The target is a shikimate kinase from Planctomycetota, an enzyme of the pathway leading to aromatic amino acids. Its sequence, possibly one domain of the protein, is: MNLTLIGYRGTGKTSAGKLLAHQLGWSFVDTDVLIVERAAMTIKEIFAAEGEAGFRDRESAVITDVCARNNTVISAGGGAILRPQNVAAMKNAGPVVWLQADADTLWQRISADAATTANRPNLTAAGGVAEIKELLAKRTPLYAAAADHTLNVATLSVDEVVAALMKIARPSR

The starting design is a helical minibinder of 70 residues: DEIDYSKFSKPELEFLKEFLKDYIMDKLDEILDAKQKKEKKKYRKLFLELYDIQDDNPEEFEKFAKKLNQ

Predicted structure:
Amino acid sequence: MNLTLIGYRGTGKTSAGKLLAHQLGWSFVDTDVLIVERAAMTIKEIFAAEGEAGFRDRESAVITDVCARNNTVISAGGGAILRPQNVAAMKNAGPVVWLQADADTLWQRISADAATTANRPNLTAAGGVAEIKELLAKRTPLYAAAADHTLNVATLSVDEVVAALMKIARPSR
Amino acid sequence: DEIDYSKFSKPELEFLKEFLKDYIMDKLDEILDAKQKKEKKKYRKLFLELYDIQDDNPEEFEKFAKKLNQ
């Protein structure tokens, strides 16, 4: 059995995923890292040589491989859910958990100096970054459809996220 | 109306870049080659340019954002 984490950067997928794998005695894999390692190329180099389709094909190949493993916590790249075959592979391998937080909450977490935030737009509200709004409007329903479980991580510590994931990976009777 | 990127810190610009990379990739996945070859070429070029923007250079970022909206 595997457990796959989906969601945006900044939701704690990597931190929570590594700690979960350690507590389970499982392996941890980040799919973007594995794409780069297998290609021996950066994502920019893959794109320059093979385009967007080449990156997506390599992503699907990595998903197929890691989902065929056992006892692995998988941190899936944000775009992994865009292909139905990837979602099917992840769901067949074990629980798919969406670490969910709205983009403005994630934005606040990375804003190190709160004294200057008054002049910044929100990412998704009126006057926000239109491209981010469009991206999230398209991807959020896909995350919701792919997930077997959803954890709203807006106010949770990494330890609290891992505790909830342990219950999903090893449900008590 | 226009976002003042000069107010953003390096980590904030890094975060925005990752979203914009995803946005451009999703656009490229949607564009039909046969009818929109020029538009697909535009987004491919923008994707590569985004990798070259310095993480602490809000002026480069603002110029890029204007191209993206054209």

The site on the target combines nonpolar surfaces around Trp107, Ile132 and Phe47 with charged residues such as Arg9, Glu52, Glu131 and Arg139. Every structure and outcome here is a model's prediction, and none has been checked by experiment. Each step alters the template, meaning the best design so far. Replacements always refer to the binder.

Q: The binder's Glu12 touches the target's Trp107 and Ser111 and forms a salt bridge with Arg120, while its Phe47 rests on the target's own Phe47. Would E12Q+F47G make the binder better?

A: Probably, yes, and this becomes the template. Gln12 gives up the salt bridge but hydrogen-bonds to the backbone of Trp107 and reaches Ile110. Gly47 keeps little contact. An amide can donate a hydrogen bond where a carboxylate cannot, which may help, though the replacements are not tested separately.

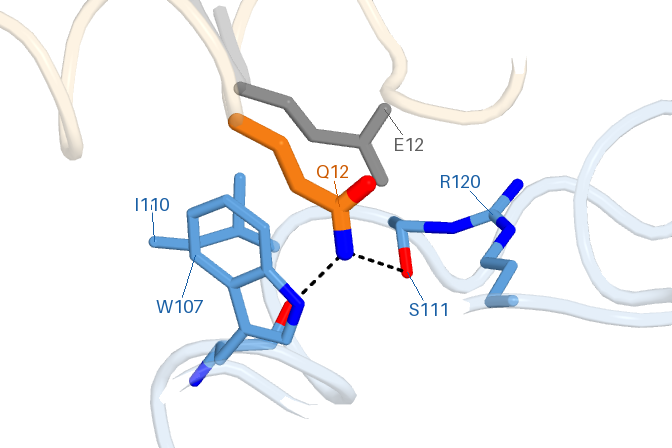
E12Q beside the target's Trp107, Ile110, Ser111 and Arg120, with the old side chain gray, the new one orange and target residues blue. These views use one predicted model apiece and draw its polar contacts as dashes; the text follows the consensus of the predictions, so the two can differ.

Q: Binder Lys7 lies on the target's Pro121, Asp26 pairs with Arg56 and Arg139, and Leu28 touches Phe47 and Glu52. Is weaker binding predicted for K7Y+D26W+L28H?

A: Yes, much weaker binding is predicted, and the template stays. No reliable complex emerges, so new contacts are unknown. Tryptophan cannot supply the negative charge that suits those arginines, a plausible cause.

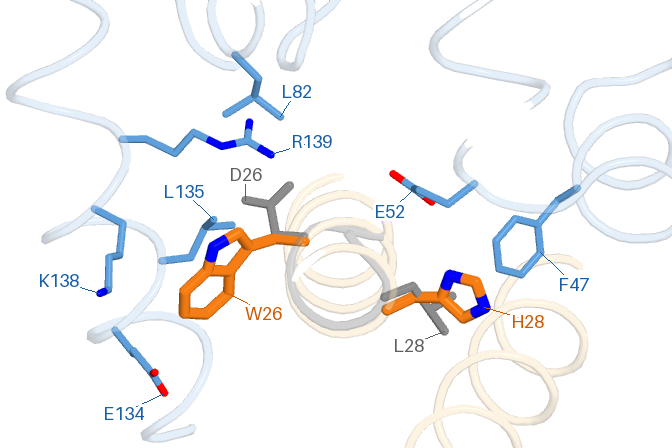
D26W and L28H near the target's Phe47, Glu52, Leu135 and Arg139.

Q: Binder Phe19 sits against the target's Tyr8, Ile132 and Leu135, Asp29 grazes Glu52, and Asn69 grazes Glu131. What happens to binding with F19A+D29Y+N69R?

A: Predicted binding increases, and all three are carried forward. Tyr29 lies against Glu52 and Leu82, hydrogen-bonding to the latter's backbone, and Arg69 forms a salt bridge with Glu131. Ala19 retains only Ile132, while binder Phe15 and Asp22 now reach Tyr8. Removing an acid near Glu52 and adding a base near Glu131 both make electrostatic sense, but the credit cannot be divided.

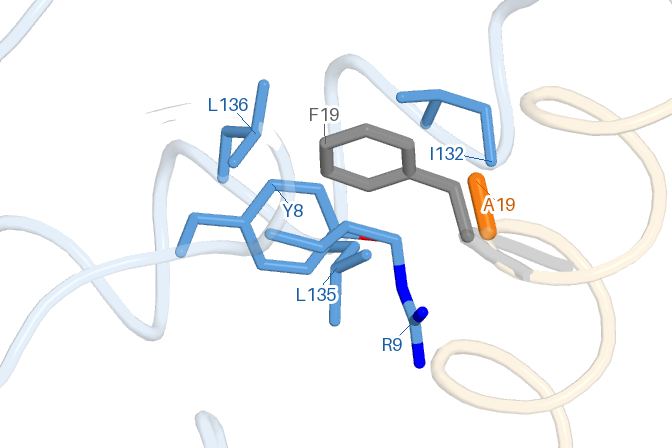
F19A among the target's Tyr8, Ile132 and Leu135.

Q: Binder Phe15 nestles among the target's Tyr8, Arg9, Trp107, Ile110 and Leu123. Leu16 touches Trp107, Val129 and Ile132, and Asp52 pairs with Lys44. What does F15G+L16H+D52E do to affinity?

A: Computed affinity falls steeply, with no dependable pose, so the template is kept. Glycine removes the ring and can destabilize a helix, while histidine brings polarity to a greasy surface. Either seems likelier to matter than lengthening the acid at 52.

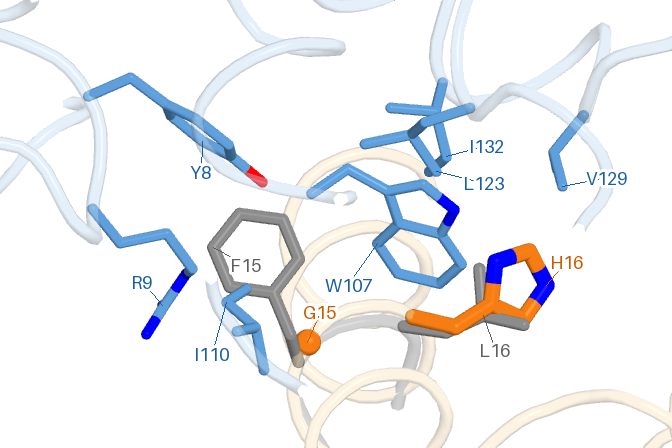
F15G and L16H overlaid on the template's pose, near the target's Tyr8, Trp107, Leu123 and Val129.

Q: Binder Leu20 contacts the target's Ile132, and Tyr29 contacts Glu52 and Leu82. How would you summarise the consequence of L20D+Y29V?

A: Greatly reduced binding is predicted, and the variant is dropped. Its placement is uncertain. Aspartate would put a charge against nonpolar Ile132, and valine could not reproduce the tyrosine's reach to the Leu82 backbone.

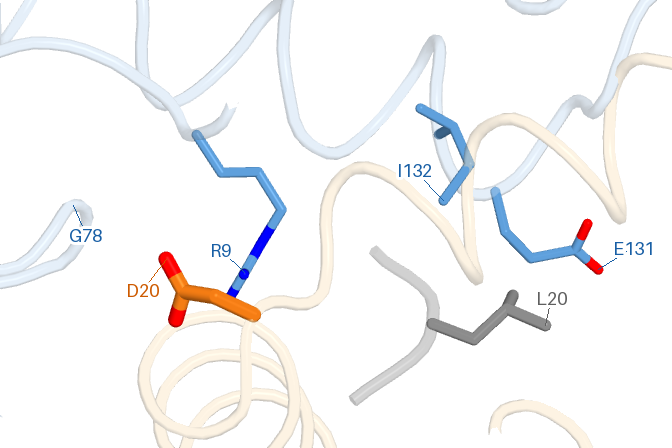
L20D overlaid on the template's pose, near the target's Glu131 and Ile132.

Q: Binder Gln12 hydrogen-bonds to the target's Trp107 backbone, Lys27 pairs with Glu134 while lying near Lys138, and Leu48 touches Phe47 and Ala48. Would Q12A+K27L+L48I improve the binder?

A: Probably not; it looks far worse, and the template stands. The model cannot settle on a complex. Losing the hydrogen bond and salt bridge may outweigh any relief of repulsion from Lys138.

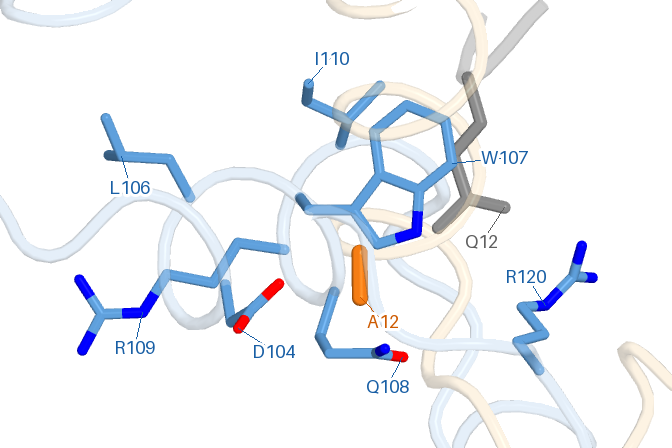
Q12A overlaid on the template's pose, near the target's Trp107, Ile110 and Arg120.

Q: Binder Asp22 hydrogen-bonds to the target's Tyr8 and pairs with Arg9, Tyr23 lies along Glu131 and Glu134, and Arg69 pairs with Glu131. Should D22S+Y23K+R69Q be expected to bind less well?

A: Yes, far less well in the model, which finds no trustworthy pose, so it is set aside. Lysine might seem suited to the glutamates, but it sacrifices the ring's broad surface, and the other replacements remove charges that formed salt bridges.

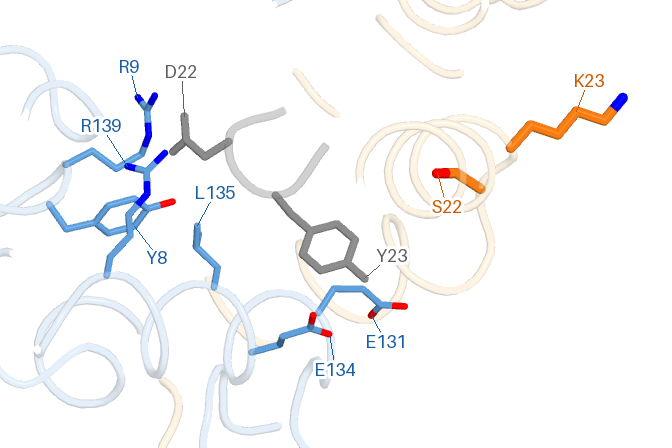
D22S and Y23K overlaid on the template's pose, near the target's Tyr8, Arg9, Glu131 and Glu134.

Q: Binder Gln12 fits against the target's Trp107 and Ile110, and Lys27 pairs with Glu134. Suppose Q12W+K27Y is introduced: what happens to binding?

A: Modelled binding decreases sharply, leaving no credible pose, and the template is unchanged. Large rings fare no better here than the earlier alanine and leucine. Both variants lose the same amide and positive charge, suggesting that at least one matters more than added nonpolar surface.

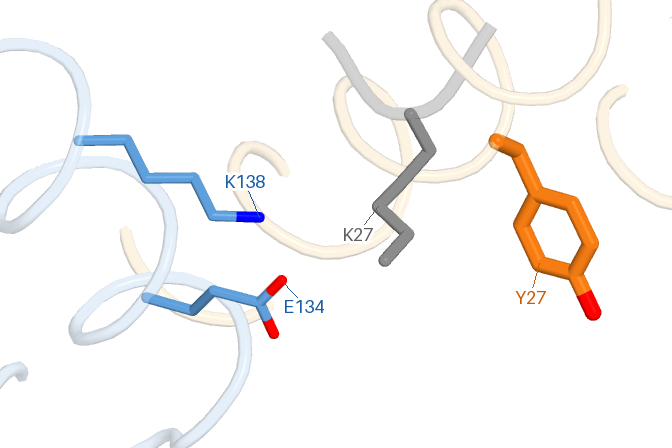
K27Y overlaid on the template's pose, near the target's Glu134 and Lys138.

Q: Binder Gln12 and Phe15 both touch the target's Trp107 and Ile110. What happens to affinity with Q12E+F15R?

A: Predicted affinity drops a long way, the pose is unresolved, and neither replacement is kept. Glu12 was compatible with a bound pose in the starting design, so suspicion falls mainly on Arg15, which would bring positive charge into a largely nonpolar pocket beside the target's Arg9.

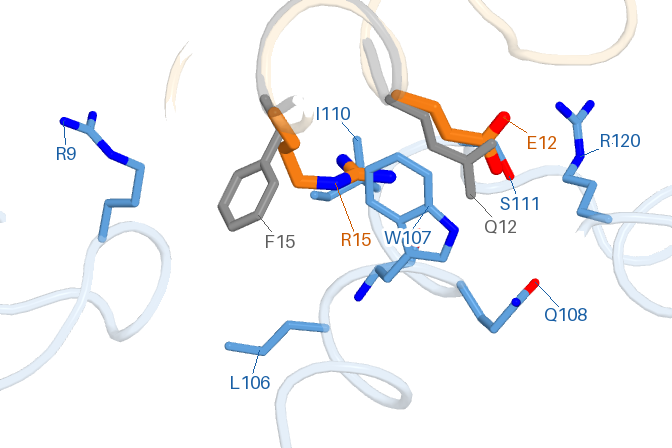
F15R and Q12E overlaid on the template's pose, near the target's Arg9, Trp107, Ile110 and Arg120.

Q: Binder Leu20 rests on the target's Ile132, and Arg69 pairs with Glu131. In brief, what follows from L20K+R69S?

A: Much poorer computed binding, without a convincing complex, so the template remains. Both charges have now fared badly at 20, consistent with a need for a nonpolar side chain, although serine's inability to keep the salt bridge could also be responsible.

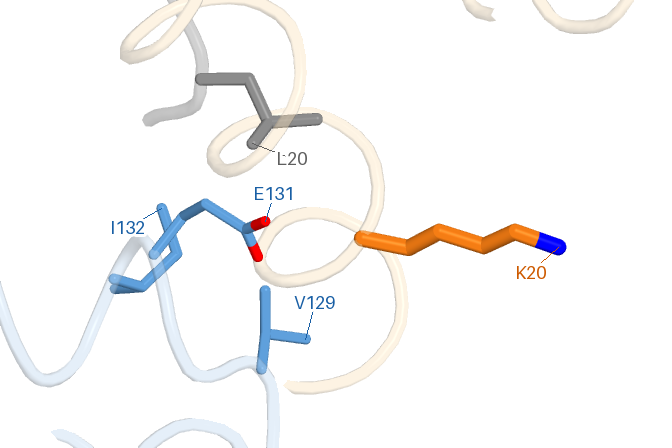
L20K overlaid on the template's pose, near the target's Val129, Glu131 and Ile132.

Q: Binder Glu18 touches the target's Arg9, Asp22 engages Tyr8, Arg9 and Leu135, and Leu48 meets Phe47 and Ala48. Would E18L+D22P+L48M give a better binder?

A: Probably not; it looks much worse and is discarded, with no reliable placement. Proline tends to disrupt a helix, and the variant also strips away the acids facing Arg9.

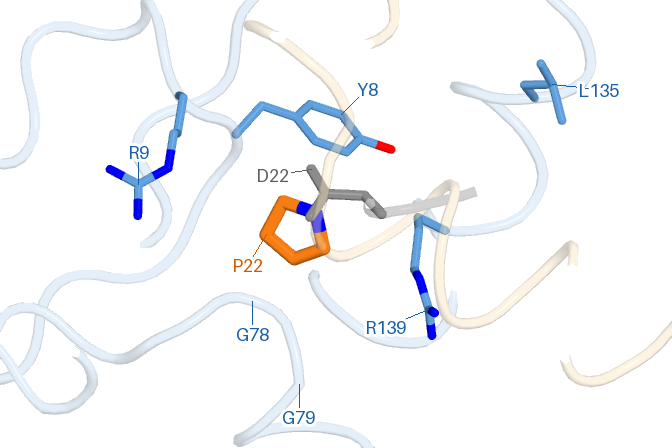
D22P near the target's Tyr8, Arg9, Leu135 and Arg139.

Q: Binder Ser9, in a loop, touches the target's Ser111, while Lys41 and Ala65 have no steady target contact. Is weaker binding expected from S9A+K41E+A65I?

A: No; better binding is expected, and this becomes the template. Ala9 only brushes Ser111 and Arg120, Ile65 brushes Val129 and Glu131, and Glu41 makes no lasting contact. Binder Ile3 gains contact with Pro121 and Gly127, so the loop may sit better, but the contacts do not clearly explain the gain.

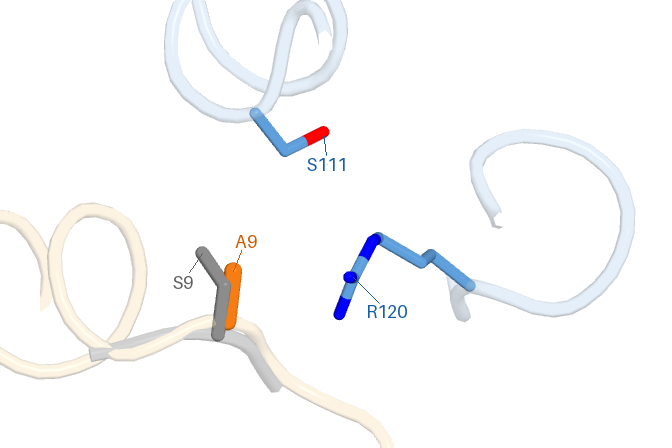
S9A beside the target's Ser111 and Arg120.

Q: Binder Glu18 lies against the target's Arg9, and Leu68 against Glu131. If E18M+L68F is introduced, what happens to binding?

A: Predicted binding decreases, so the template is retained. Both new side chains keep the old partners, but binder Ile3 shifts from Pro121, Gly128 and Val129 to Ala126. That shift, or the loss of negative charge near Arg9, may account for the decline.

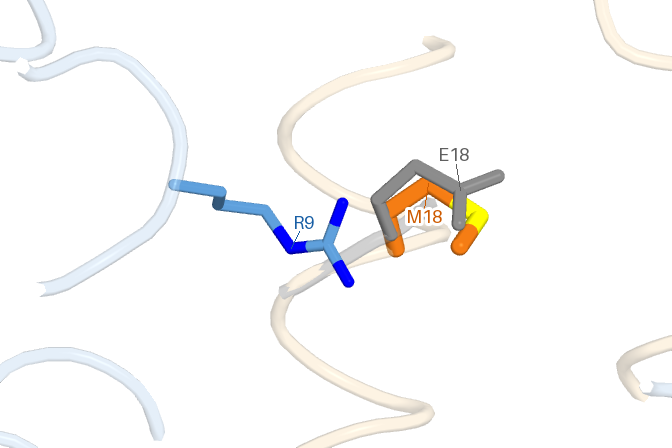
E18M beside the target's Arg9.

Q: Binder Arg44 just reaches the target's Phe47, and Leu68 touches Glu131. How does affinity respond to R44E+L68Y?

A: Modelled affinity falls heavily, no pose is dependable, and the variant is dropped. The sparse original contacts explain little. Glu44 might repel the target's Glu52, which Arg44 paired with in the starting design, and a ring at 68 again accompanies a loss.

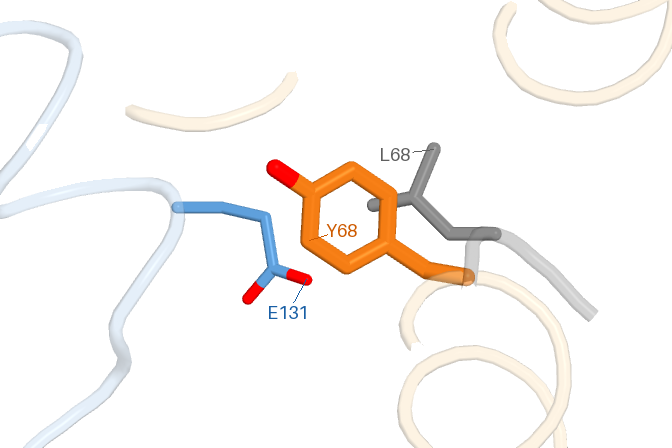
L68Y overlaid on the template's pose, beside the target's Glu131.

Q: Binder Gln12 bonds to the target's Trp107 backbone, Phe15 occupies the neighboring pocket, and Arg44 skims Phe47. How would you sum up Q12W+F15I+R44F?

A: Severely reduced binding is expected, with no clear pose, and the template holds. Tryptophan may crowd position 12, while branched isoleucine, though nonpolar, may not fill the pocket as a flat ring does.

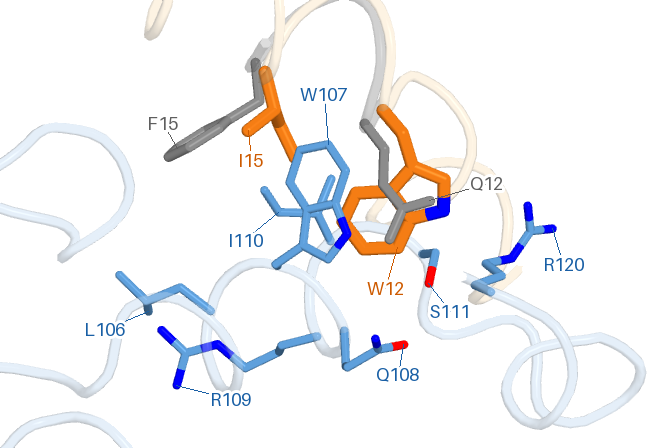
Q12W and F15I overlaid on the template's pose, near the target's Trp107, Ile110 and Ser111.

Q: Binder Asp4 grazes the target's Pro121, and Phe15 contacts Tyr8, Arg9, Trp107, Ile110 and Leu123. Would D4E+F15Y make the binder better?

A: Probably not; it looks far worse, lacks a reliable pose and is not kept. Both replacements are conservative, but Asp4 is peripheral, so the likelier cause is that the pocket cannot accommodate tyrosine's hydroxyl.

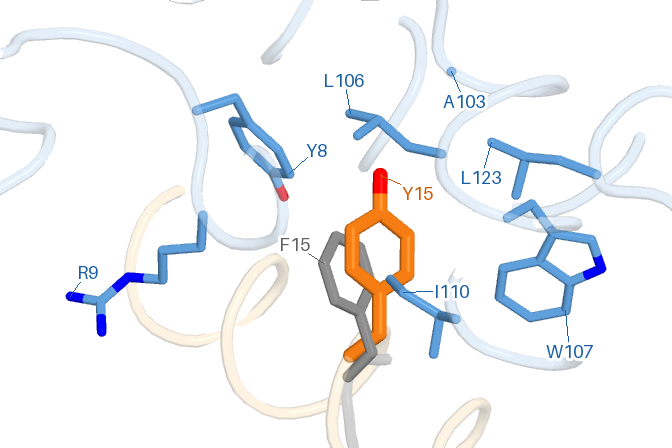
F15Y overlaid on the template's pose, near the target's Tyr8, Trp107, Ile110 and Leu123.

The best design overall comes from step 12 and carries S9A+E12Q+F19A+D29Y+K41E+F47G+A65I+N69R. It is predicted to bind far better than the start, with a confidently modelled interface. Its sequence is: DEIDYSKFAKPQLEFLKEALKDYIMDKLYEILDAKQKKEKEKYRKLGLELYDIQDDNPEEFEKFIKKLRQ

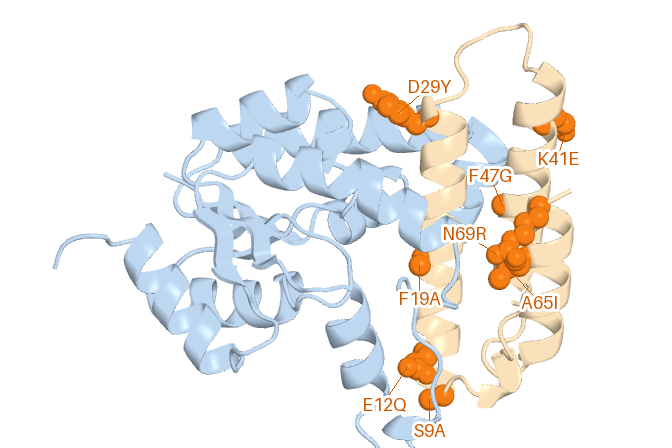
The final complex, with the target pale blue, the binder pale orange and side chains that differ from the start as orange spheres.

Q: What does this target want from a binder?

A: No replacement is tested alone, so the lessons are inferences. The predictions favor an interface carried mainly by the binder's first helix, with Phe15 in the pocket by the target's Trp107, Gln12 bonding to that residue's backbone, and nonpolar Leu16 and Leu20 against Trp107, Val129 and Ile132. A small alanine suffices at 19. Tyr23 covers Glu131 and Glu134, Tyr29 reaches Leu82, and Met25, Leu28 and Leu48 surround the target's Phe47.

They also favor matched charges: binder acids at 18 and 22 facing Arg9, at 26 facing Arg56 and Arg139, at 30 facing Lys138 and at 52 facing Lys44, with Lys27 and Arg69 facing Glu134 and Glu131. They argue against replacing Phe15, even with tyrosine, and against charge at 20, bulky rings at 12 or 68, proline within the first helix, and trading salt bridges for nonpolar bulk.